The target is a C-type lectin domain-containing protein from Poeciliinae, or possibly one domain of it: MKTVTALLFFGAFLALNEAADPEVQPDDPVPDVIYQSADLMMSKISCPVGWSGFGNRCFRYFGTVKTWARAERHCLSLGAQLASVHSLLEHHQIQNLISESGGGDQETWIGASDAEENSFWFWSDGRVFQFTNWCSGQPDNLGAKQHCVLMNHSANKCWNDEQCTFNRPYVCVKKL

The starting binder is a nanobody of 112 residues: EVQLVESGGGLVQAGGSLRLSCVASGIGASVDNMAWYRQPPGNERDWVATILLSITLYADSVKGRFTVSRDNAKNTLYLQMNSLEPEDTATYYCWDLRRAIWGQGTLVTVSS

Predicted complex (target, then binder):
Amino acid sequence: MKTVTALLFFGAFLALNEAADPEVQPDDPVPDVIYQSADLMMSKISCPVGWSGFGNRCFRYFGTVKTWARAERHCLSLGAQLASVHSLLEHHQIQNLISESGGGDQETWIGASDAEENSFWFWSDGRVFQFTNWCSGQPDNLGAKQHCVLMNHSANKCWNDEQCTFNRPYVCVKKL
Amino acid sequence: EVQLVESGGGLVQAGGSLRLSCVASGIGASVDNMAWYRQPPGNERDWVATILLSITLYADSVKGRFTVSRDNAKNTLYLQMNSLEPEDTATYYCWDLRRAIWGQGTLVTVSS
């Protein structure tokens, strides 16, 4: 509780210490474990064609606009989910991906929702929702209808909650 | 432990220029993946610019006026600020994107 609160604004993410984690255990499957470990060290392991790698995950921007649910369904059809974001580094890496993919700085769906219970945010890929990059005054749940998360909001390109039925481009993520 | 120290802030007239520096020191220090943020008086921190290896990104309000760069040999991040406006008045912070640490900040005051 208190560590999550301390991380909301300018949190030094103790989770960033995970980038310096020990080597993989000897019993892991060799090809997959080697690629995951090497991807952190070599940065030359590539994702499938059309996907961009950051750490052990592959990301792809889609400029076609969809509601949040339809965007998630499309990600699922590709073996992916709407992207979860776990550090400022990942946020800016995804921001660059959107720009390089022809999306400029457009508002873009990411995989967080509190539609199940207001103020209880979940990533659609099942990862823990701790890191945030909310714009000032957000989330505000305007009109009690905003239950999905955009990135690239405002001049600061931070996060905003928005009505899940609006159409936006989106980013999918899958494990490498 | 890595530490970040900003410098180069000060008072400047509108239309002027400043160059900020952020020196990273300590074992394992690097400036490969860095950002600049600023905190205007009485406000929250706003994103200014990011450098990811060779890629640069800028907030709308500074595009074309500010340039982020670095010198890896000196472990130093730079922010060149041109055509300064009073709205650029803020404490400027560098941020290490991989280590999640802030610098101490350097104050920039732009007078009209």

The site centers on a helical stretch of the target, with hydrophobic Leu88 and Leu89 followed by polar His92, Gln93, Gln95 and Asn96. Of the nanobody's three binding loops, CDR3 covers the leucines, CDR1 reaches Leu89, and CDR2 lies along the polar part. The framework also touches this stretch and extends to the target's Asp105, Ser136, Ala155, Asn156 and Lys157. Numbering is sequential along each chain and follows no antibody scheme.

All structures and outcomes here are computed predictions, not measurements. Each trial mutates the best binder so far, called the parent, and is compared with it.

Is the Asn33→Trp/Ile55→His/Leu57→His variant predicted to bind the target more strongly?

No, it appears to bind far more weakly. In the parent, Asn33 touches target Leu89, Ile55 meets target Asn96, and Leu57 lies against target Gln95 and Asn96. The variant cannot be placed reliably on the target. Histidines may be poor substitutes for the two aliphatic side chains, but the bulky tryptophan could equally be responsible.

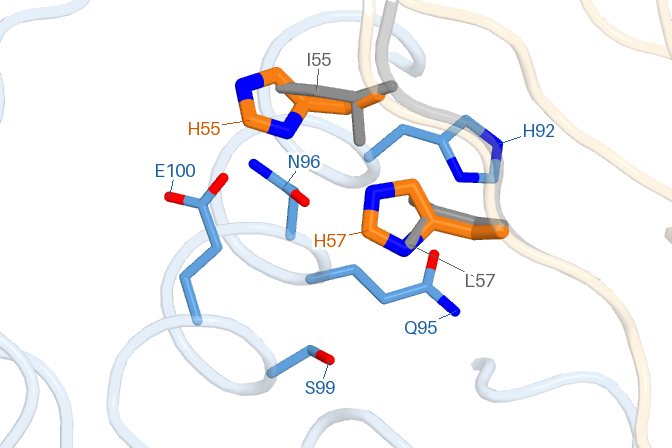
Leu57→His and Ile55→His near target His92, Gln95 and Asn96, with old side chains in gray, new ones in orange and target residues in blue. Each close-up shows one of several predicted models, with close polar atoms joined by dashes; the text follows the consensus of the predictions, so the two can differ.

Does Thr50→Gln/Arg99→Met/Ala100→Phe reduce the binder's predicted affinity?

Yes, it reduces it greatly, and no dependable binding arrangement emerges. Of these binder residues, only Thr50 has a steady partner in the parent, hydrogen bonding to target His92. The longer glutamine may not fit that spacing, although its effect cannot be separated from the two CDR3 changes.

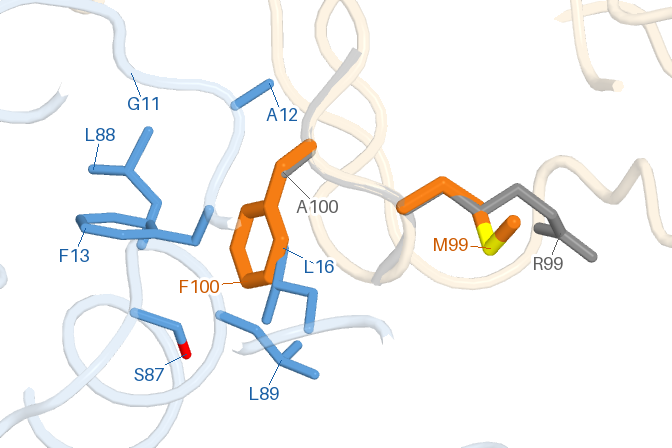
Ala100→Phe and Arg99→Met, with target residues including Ser87, Leu88 and Leu89.

Would Asn33→Tyr make this a better or a worse binder?

A better one, by the prediction, and it becomes the parent. This CDR1 position touches target Leu89 both before and after, while the binder shifts on the site. An aromatic ring plausibly offers the leucine a more suitable hydrophobic surface than a small polar amide does.

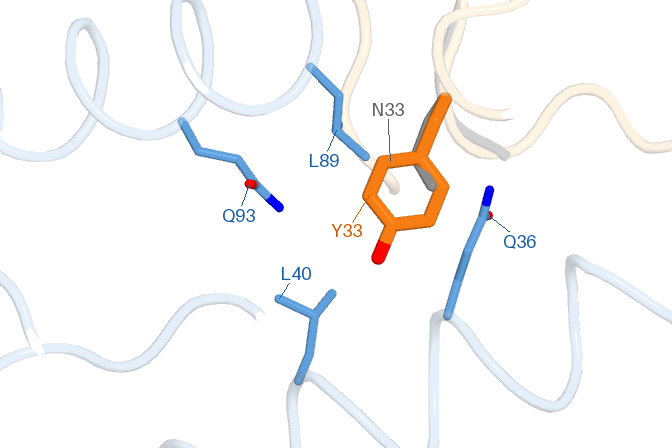
Asn33→Tyr, with target Gln36, Leu40, Leu89 and Gln93.

Which better describes the Leu52→Trp variant: a stronger binder than the parent, or a weaker one?

A much weaker one, as modelled. Leu52 in CDR2 rests against target Gln93, whereas the tryptophan variant has no reliable placement. The large indole may be hard to accommodate beside the helix.

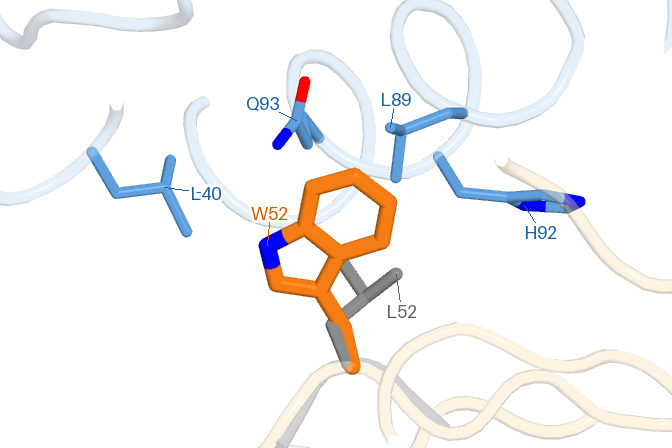
Leu52→Trp, with target Leu40, Leu89, His92 and Gln93.

If the Leu52→Tyr/Leu57→Ile/Arg99→Lys variant were made, would it lose grip on the target?

Yes, its grip is expected to loosen sharply. The parent's Leu52 meets target Gln93 and its Leu57 spans target His92, Gln95 and Asn96, while its Arg99 has no steady partner. The variant's position is uncertain. Reshaping two CDR2 contacts seems the likelier cause, but neither mutation is isolated.

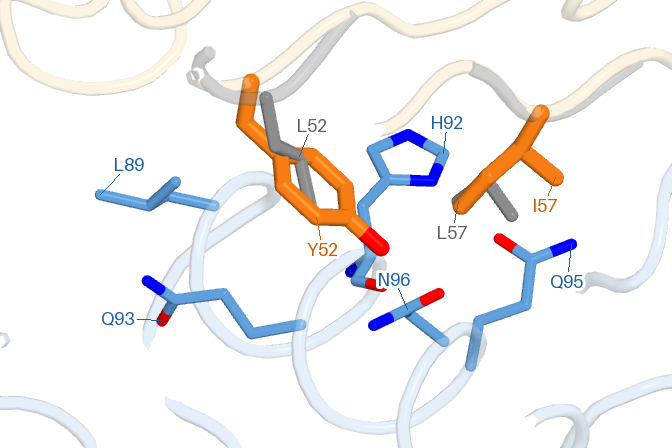
Leu52→Tyr and Leu57→Ile, with target His92, Gln93, Gln95 and Asn96.

Is the Arg99→Asn variant predicted to bind more strongly?

No, it appears comparable, so the parent keeps Arg99. The binder shifts, but neither side chain makes a lasting contact with the target. The length and positive charge of this CDR3 arginine seem dispensable.

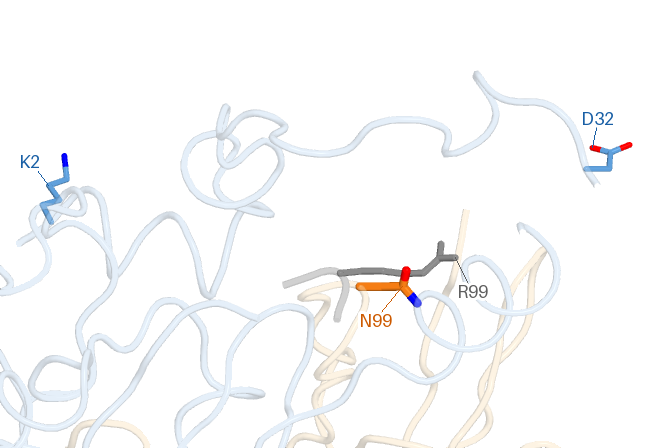
Arg99→Asn, with target Lys2 and Asp32.

Does Tyr33→Phe/Leu53→Tyr/Leu57→Ile lower the computed affinity?

Yes, by a wide margin. In the shifted complex, the binder's Phe33 still meets target Leu89, but its Tyr53 loses the faint contact that leucine makes with target Leu40. Binder Ile57 keeps target Gln95 and gives up His92 and Asn96. Isoleucine branches closer to the backbone than leucine and may follow the helix less well, though the other mutations could contribute.

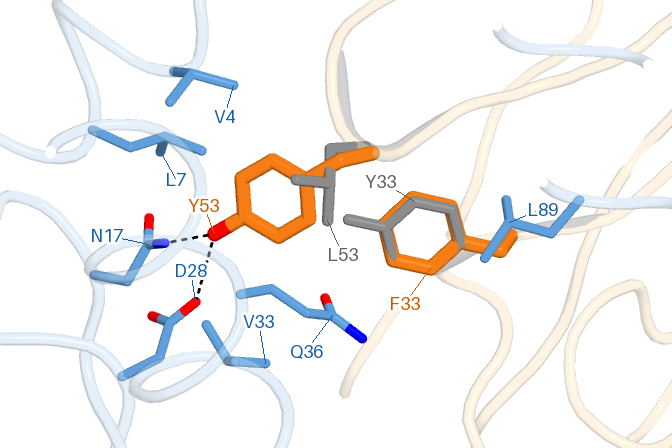
Tyr33→Phe and Leu53→Tyr, with target residues including Val33, Gln36 and Leu89.

Does Asp32→Tyr turn the parent into a better or a worse binder?

A far worse one in the prediction, with no trustworthy position on the target. Asp32 in CDR1 has no steady target contact to lose, so the contacts do not explain this result.

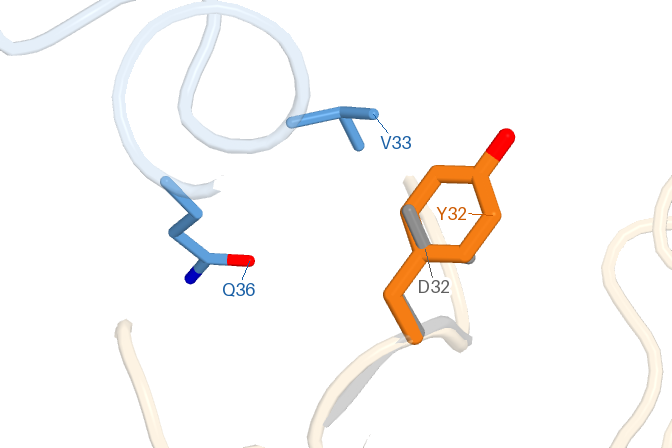
Asp32→Tyr, with target Val33 and Gln36.

Is the Leu57→Arg variant a stronger binder than the parent, or a weaker one?

It is predicted to be much weaker. The binder's Leu57 lies across target His92, Gln95 and Asn96, and with arginine the complex is no longer well defined. Although those partners are polar, they seem to suit a compact nonpolar neighbor better than a long, charged one.

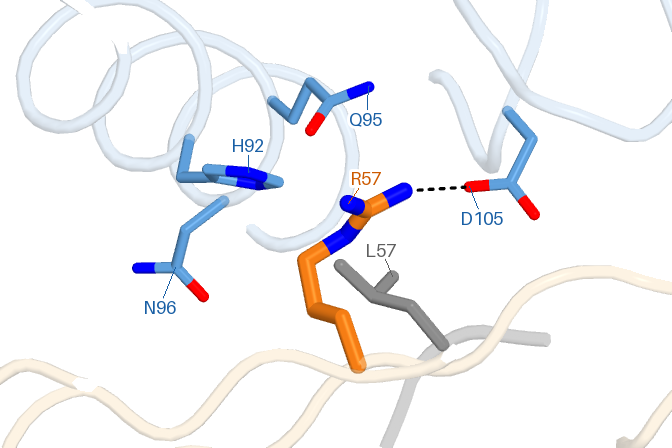
Leu57→Arg, with target His92, Gln95, Asn96 and Asp105.

Would the binder lose grip with Ala100→Trp?

Yes, its modelled grip loosens greatly, and it finds no convincing placement. Ala100 in CDR3 makes no steady target contact, so no lost interaction accounts for this. One possibility is that the large ring disturbs the loop's shape.

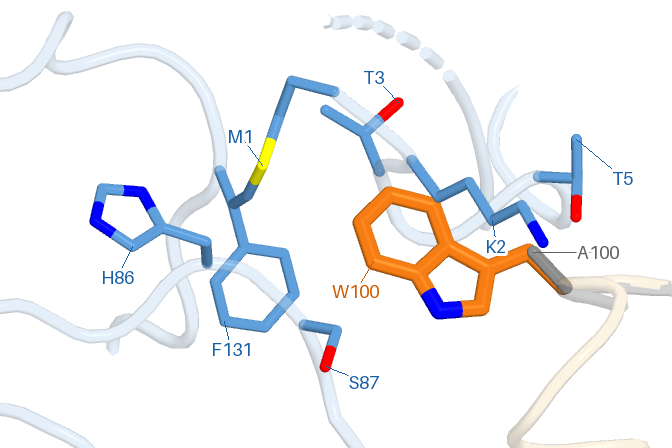
Ala100→Trp, with target residues including His86, Ser87 and Phe131.

Is the Trp95→Val variant predicted to bind the target more strongly?

Yes, it appears to bind far more strongly, and Val95 joins Tyr33 in the parent. The tryptophan in CDR3 presses against target Leu88, whereas valine only grazes it, and the binder shifts. Less contact does not itself explain the gain, but removing bulk may let the rest of the interface settle more favorably.

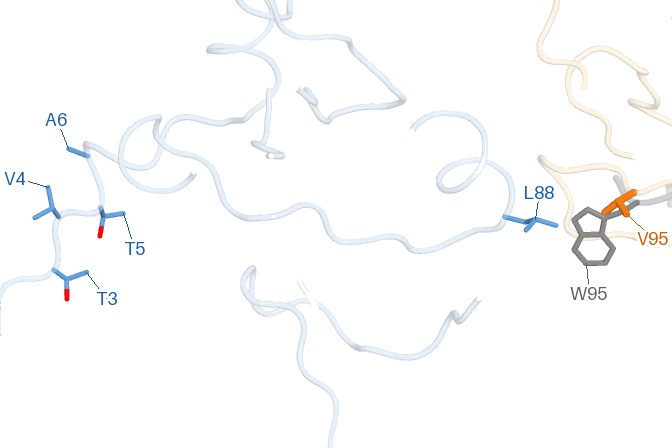
Trp95→Val, with target Leu88 and Thr3 through Ala6.

Does Leu52→Ser reduce the expected affinity?

Yes, steeply. The parent's Leu52 still sits against target Gln93, and the serine variant cannot be positioned with confidence. Since both serine and tryptophan fare badly, this position probably depends on leucine's particular size and nonpolar shape.

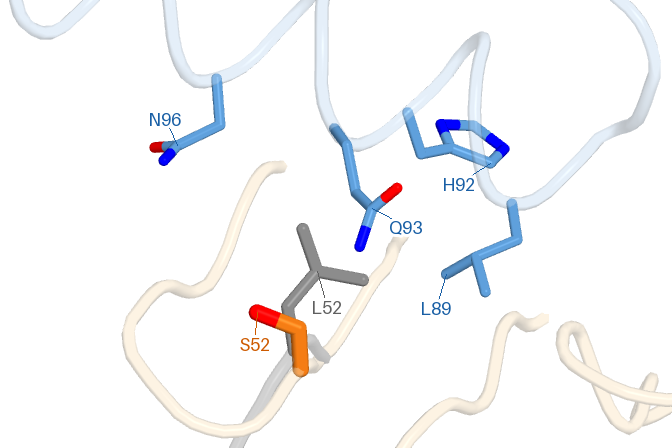
Leu52→Ser, with target Leu89, His92, Gln93 and Asn96.

Would Tyr33→Asp/Thr50→Lys/Leu97→Asp give a better or a worse binder?

A far worse one is predicted, with no clear binding arrangement. In the parent, Tyr33 covers target Leu89, Thr50 hydrogen bonds to target His92, and Leu97 contacts target Leu88, Leu89 and His92. Burying carboxylates against leucines is generally costly, and lysine is a poor mimic of threonine, so any of the three could contribute.

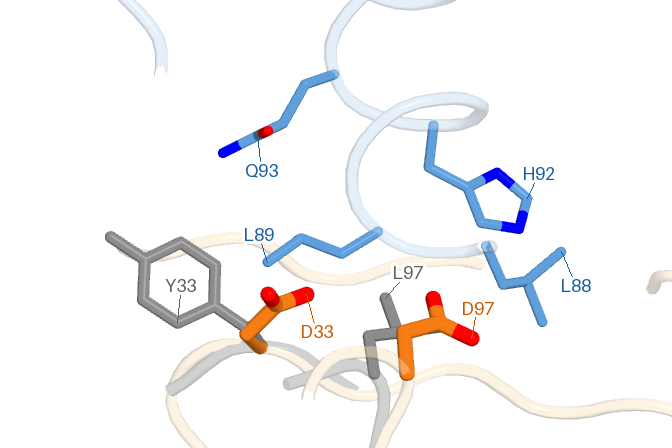
Leu97→Asp and Tyr33→Asp, with target Leu88, Leu89, His92 and Gln93.

Which describes the Leu52→His variant: stronger than the parent, or weaker?

Much weaker, as computed. The binder adopts a different placement, in which His52 has no steady partner to replace leucine's contact with target Gln93. A polar ring of moderate size thus seems no substitute for leucine either.

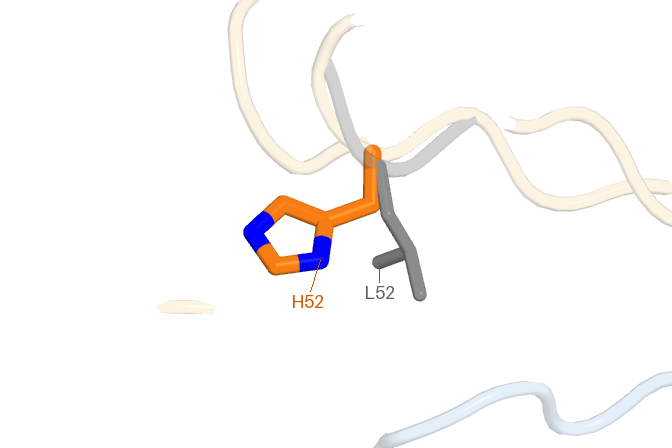
Leu52→His, with no target residue near enough to be drawn.

If the Tyr33→Phe/Ala59→Val/Ala100→Asp variant were made, would it lose grip?

No, its grip is predicted to tighten, and all three mutations pass into the parent. The binder's Phe33 keeps target Leu89 and adds target Ser37. Its Val59 rests against target Ala155, which alanine only brushes, while its Asp100 has no steady contact.

As the binder shifts, its Trp47 gains a backbone hydrogen bond to target Asn156, its Leu57 leaves target Gln95, and its Asp60 loses a salt bridge to target Lys157. Closer packing may outweigh those losses, but no single mutation can take the credit.

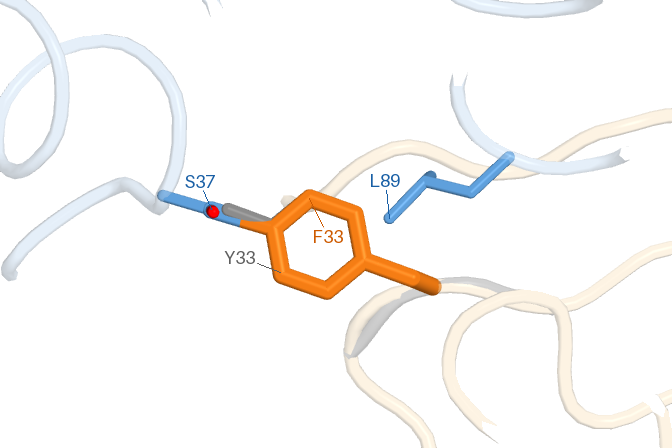
Tyr33→Phe, with target Ser37 and Leu89.

Is the Val95→Phe variant predicted to bind more strongly?

No, it appears to bind far more weakly. Phenylalanine restores fuller contact with target Leu88, and the shifted binder regains its contact with target Gln95 and its salt bridge to target Lys157. However, its Trp47 loses the backbone hydrogen bond to target Asn156, and its Val59 comes away from target Ala155. Together with the tryptophan result, this suggests that a large ring here keeps the binder from sitting well elsewhere.

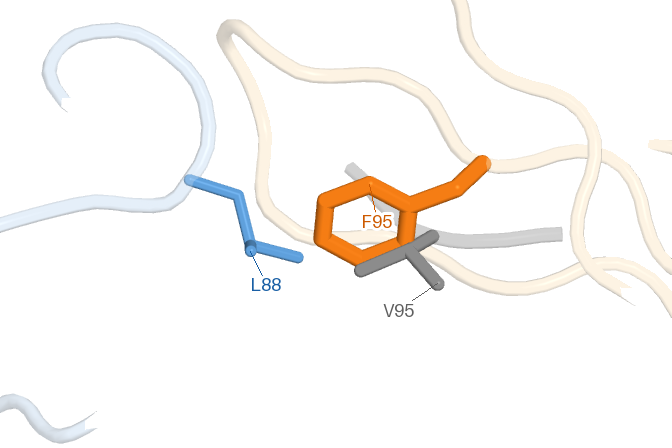
Val95→Phe, with target Leu88.

Does Leu97→Ile reduce the binder's modelled affinity?

No, it leaves it about as it is, and Leu97 stays. Both CDR3 side chains contact target Leu88, Leu89 and His92. With a shift of the binder, Ile97 adds a hydrogen bond between its backbone and that of target Leu89, and binder Leu52 reaches target His92. These additions bring no clear gain, and either aliphatic residue seems adequate.

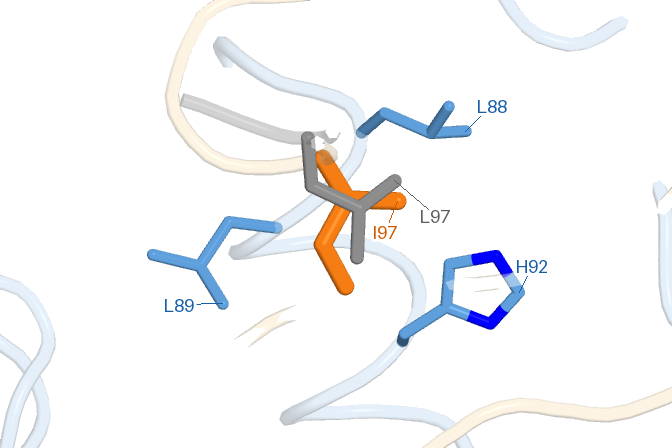
Leu97→Ile, with target Leu88, Leu89 and His92.

Does Ile51→Thr/Leu52→Phe/Leu57→Ala make a better or a worse binder?

A far worse one, according to the prediction. Binder position 51 has no steady contact either way. Phe52 touches target Asn96 as well as Gln93, but Ala57 loses leucine's contact with Asn96. The binder also shifts, losing Trp47's backbone hydrogen bond to target Asn156 and Val59's contact with target Ala155. Reshaping CDR2 may unsettle the neighboring interface, though the responsible mutation is unknown.

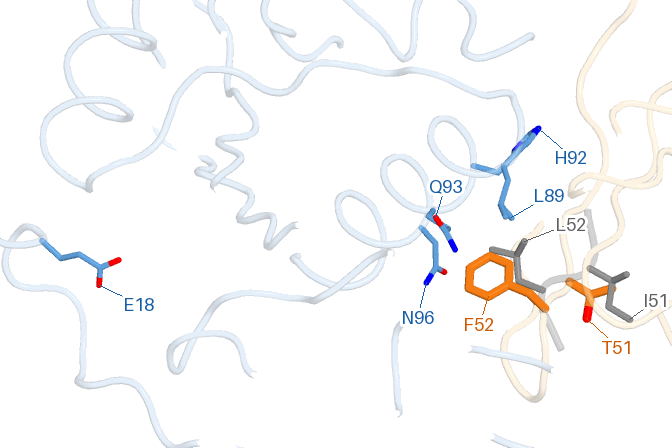
Leu52→Phe and Ile51→Thr, with target residues including His92, Gln93 and Asn96.

Which design comes out best overall?

It carries Asn33→Phe/Ala59→Val/Trp95→Val/Ala100→Asp and is predicted to bind far more strongly than the start, with a confidently modelled interface. Its sequence is: EVQLVESGGGLVQAGGSLRLSCVASGIGASVDFMAWYRQPPGNERDWVATILLSITLYVDSVKGRFTVSRDNAKNTLYLQMNSLEPEDTATYYCVDLRRDIWGQGTLVTVSS

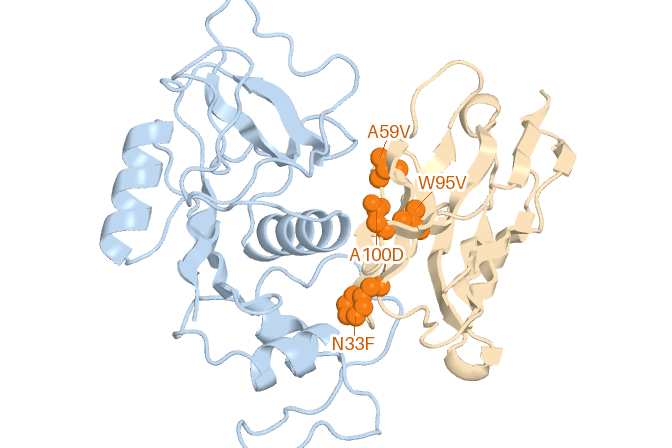
The whole final complex, with the target in pale blue, the binder in pale orange and side chains that differ from the start as orange spheres.

What does this target want from a binder?

The predictions favor hydrophobic cover for the target's Leu88 and Leu89 without excess bulk. On the binder, that means phenylalanine or tyrosine at 33, leucine or isoleucine at 97, and a small valine at 95. Along the polar part of the helix, they favor keeping binder Leu52 and Leu57 against target Gln93 and Asn96.

The best design also retains hydrogen bonds from its Tyr37 and Thr50 to target His92. Its Asp46 and Trp47 hydrogen bond to target Asn156, and its Val59 meets target Ala155, although none of these binder positions is tested alone.

The predictions disfavor large rings at binder positions 32, 95 and 100, arginine at 57, and every replacement tried at 52. Throughout, they appear to reward side chains that let the whole binder sit well over those that merely add local contact.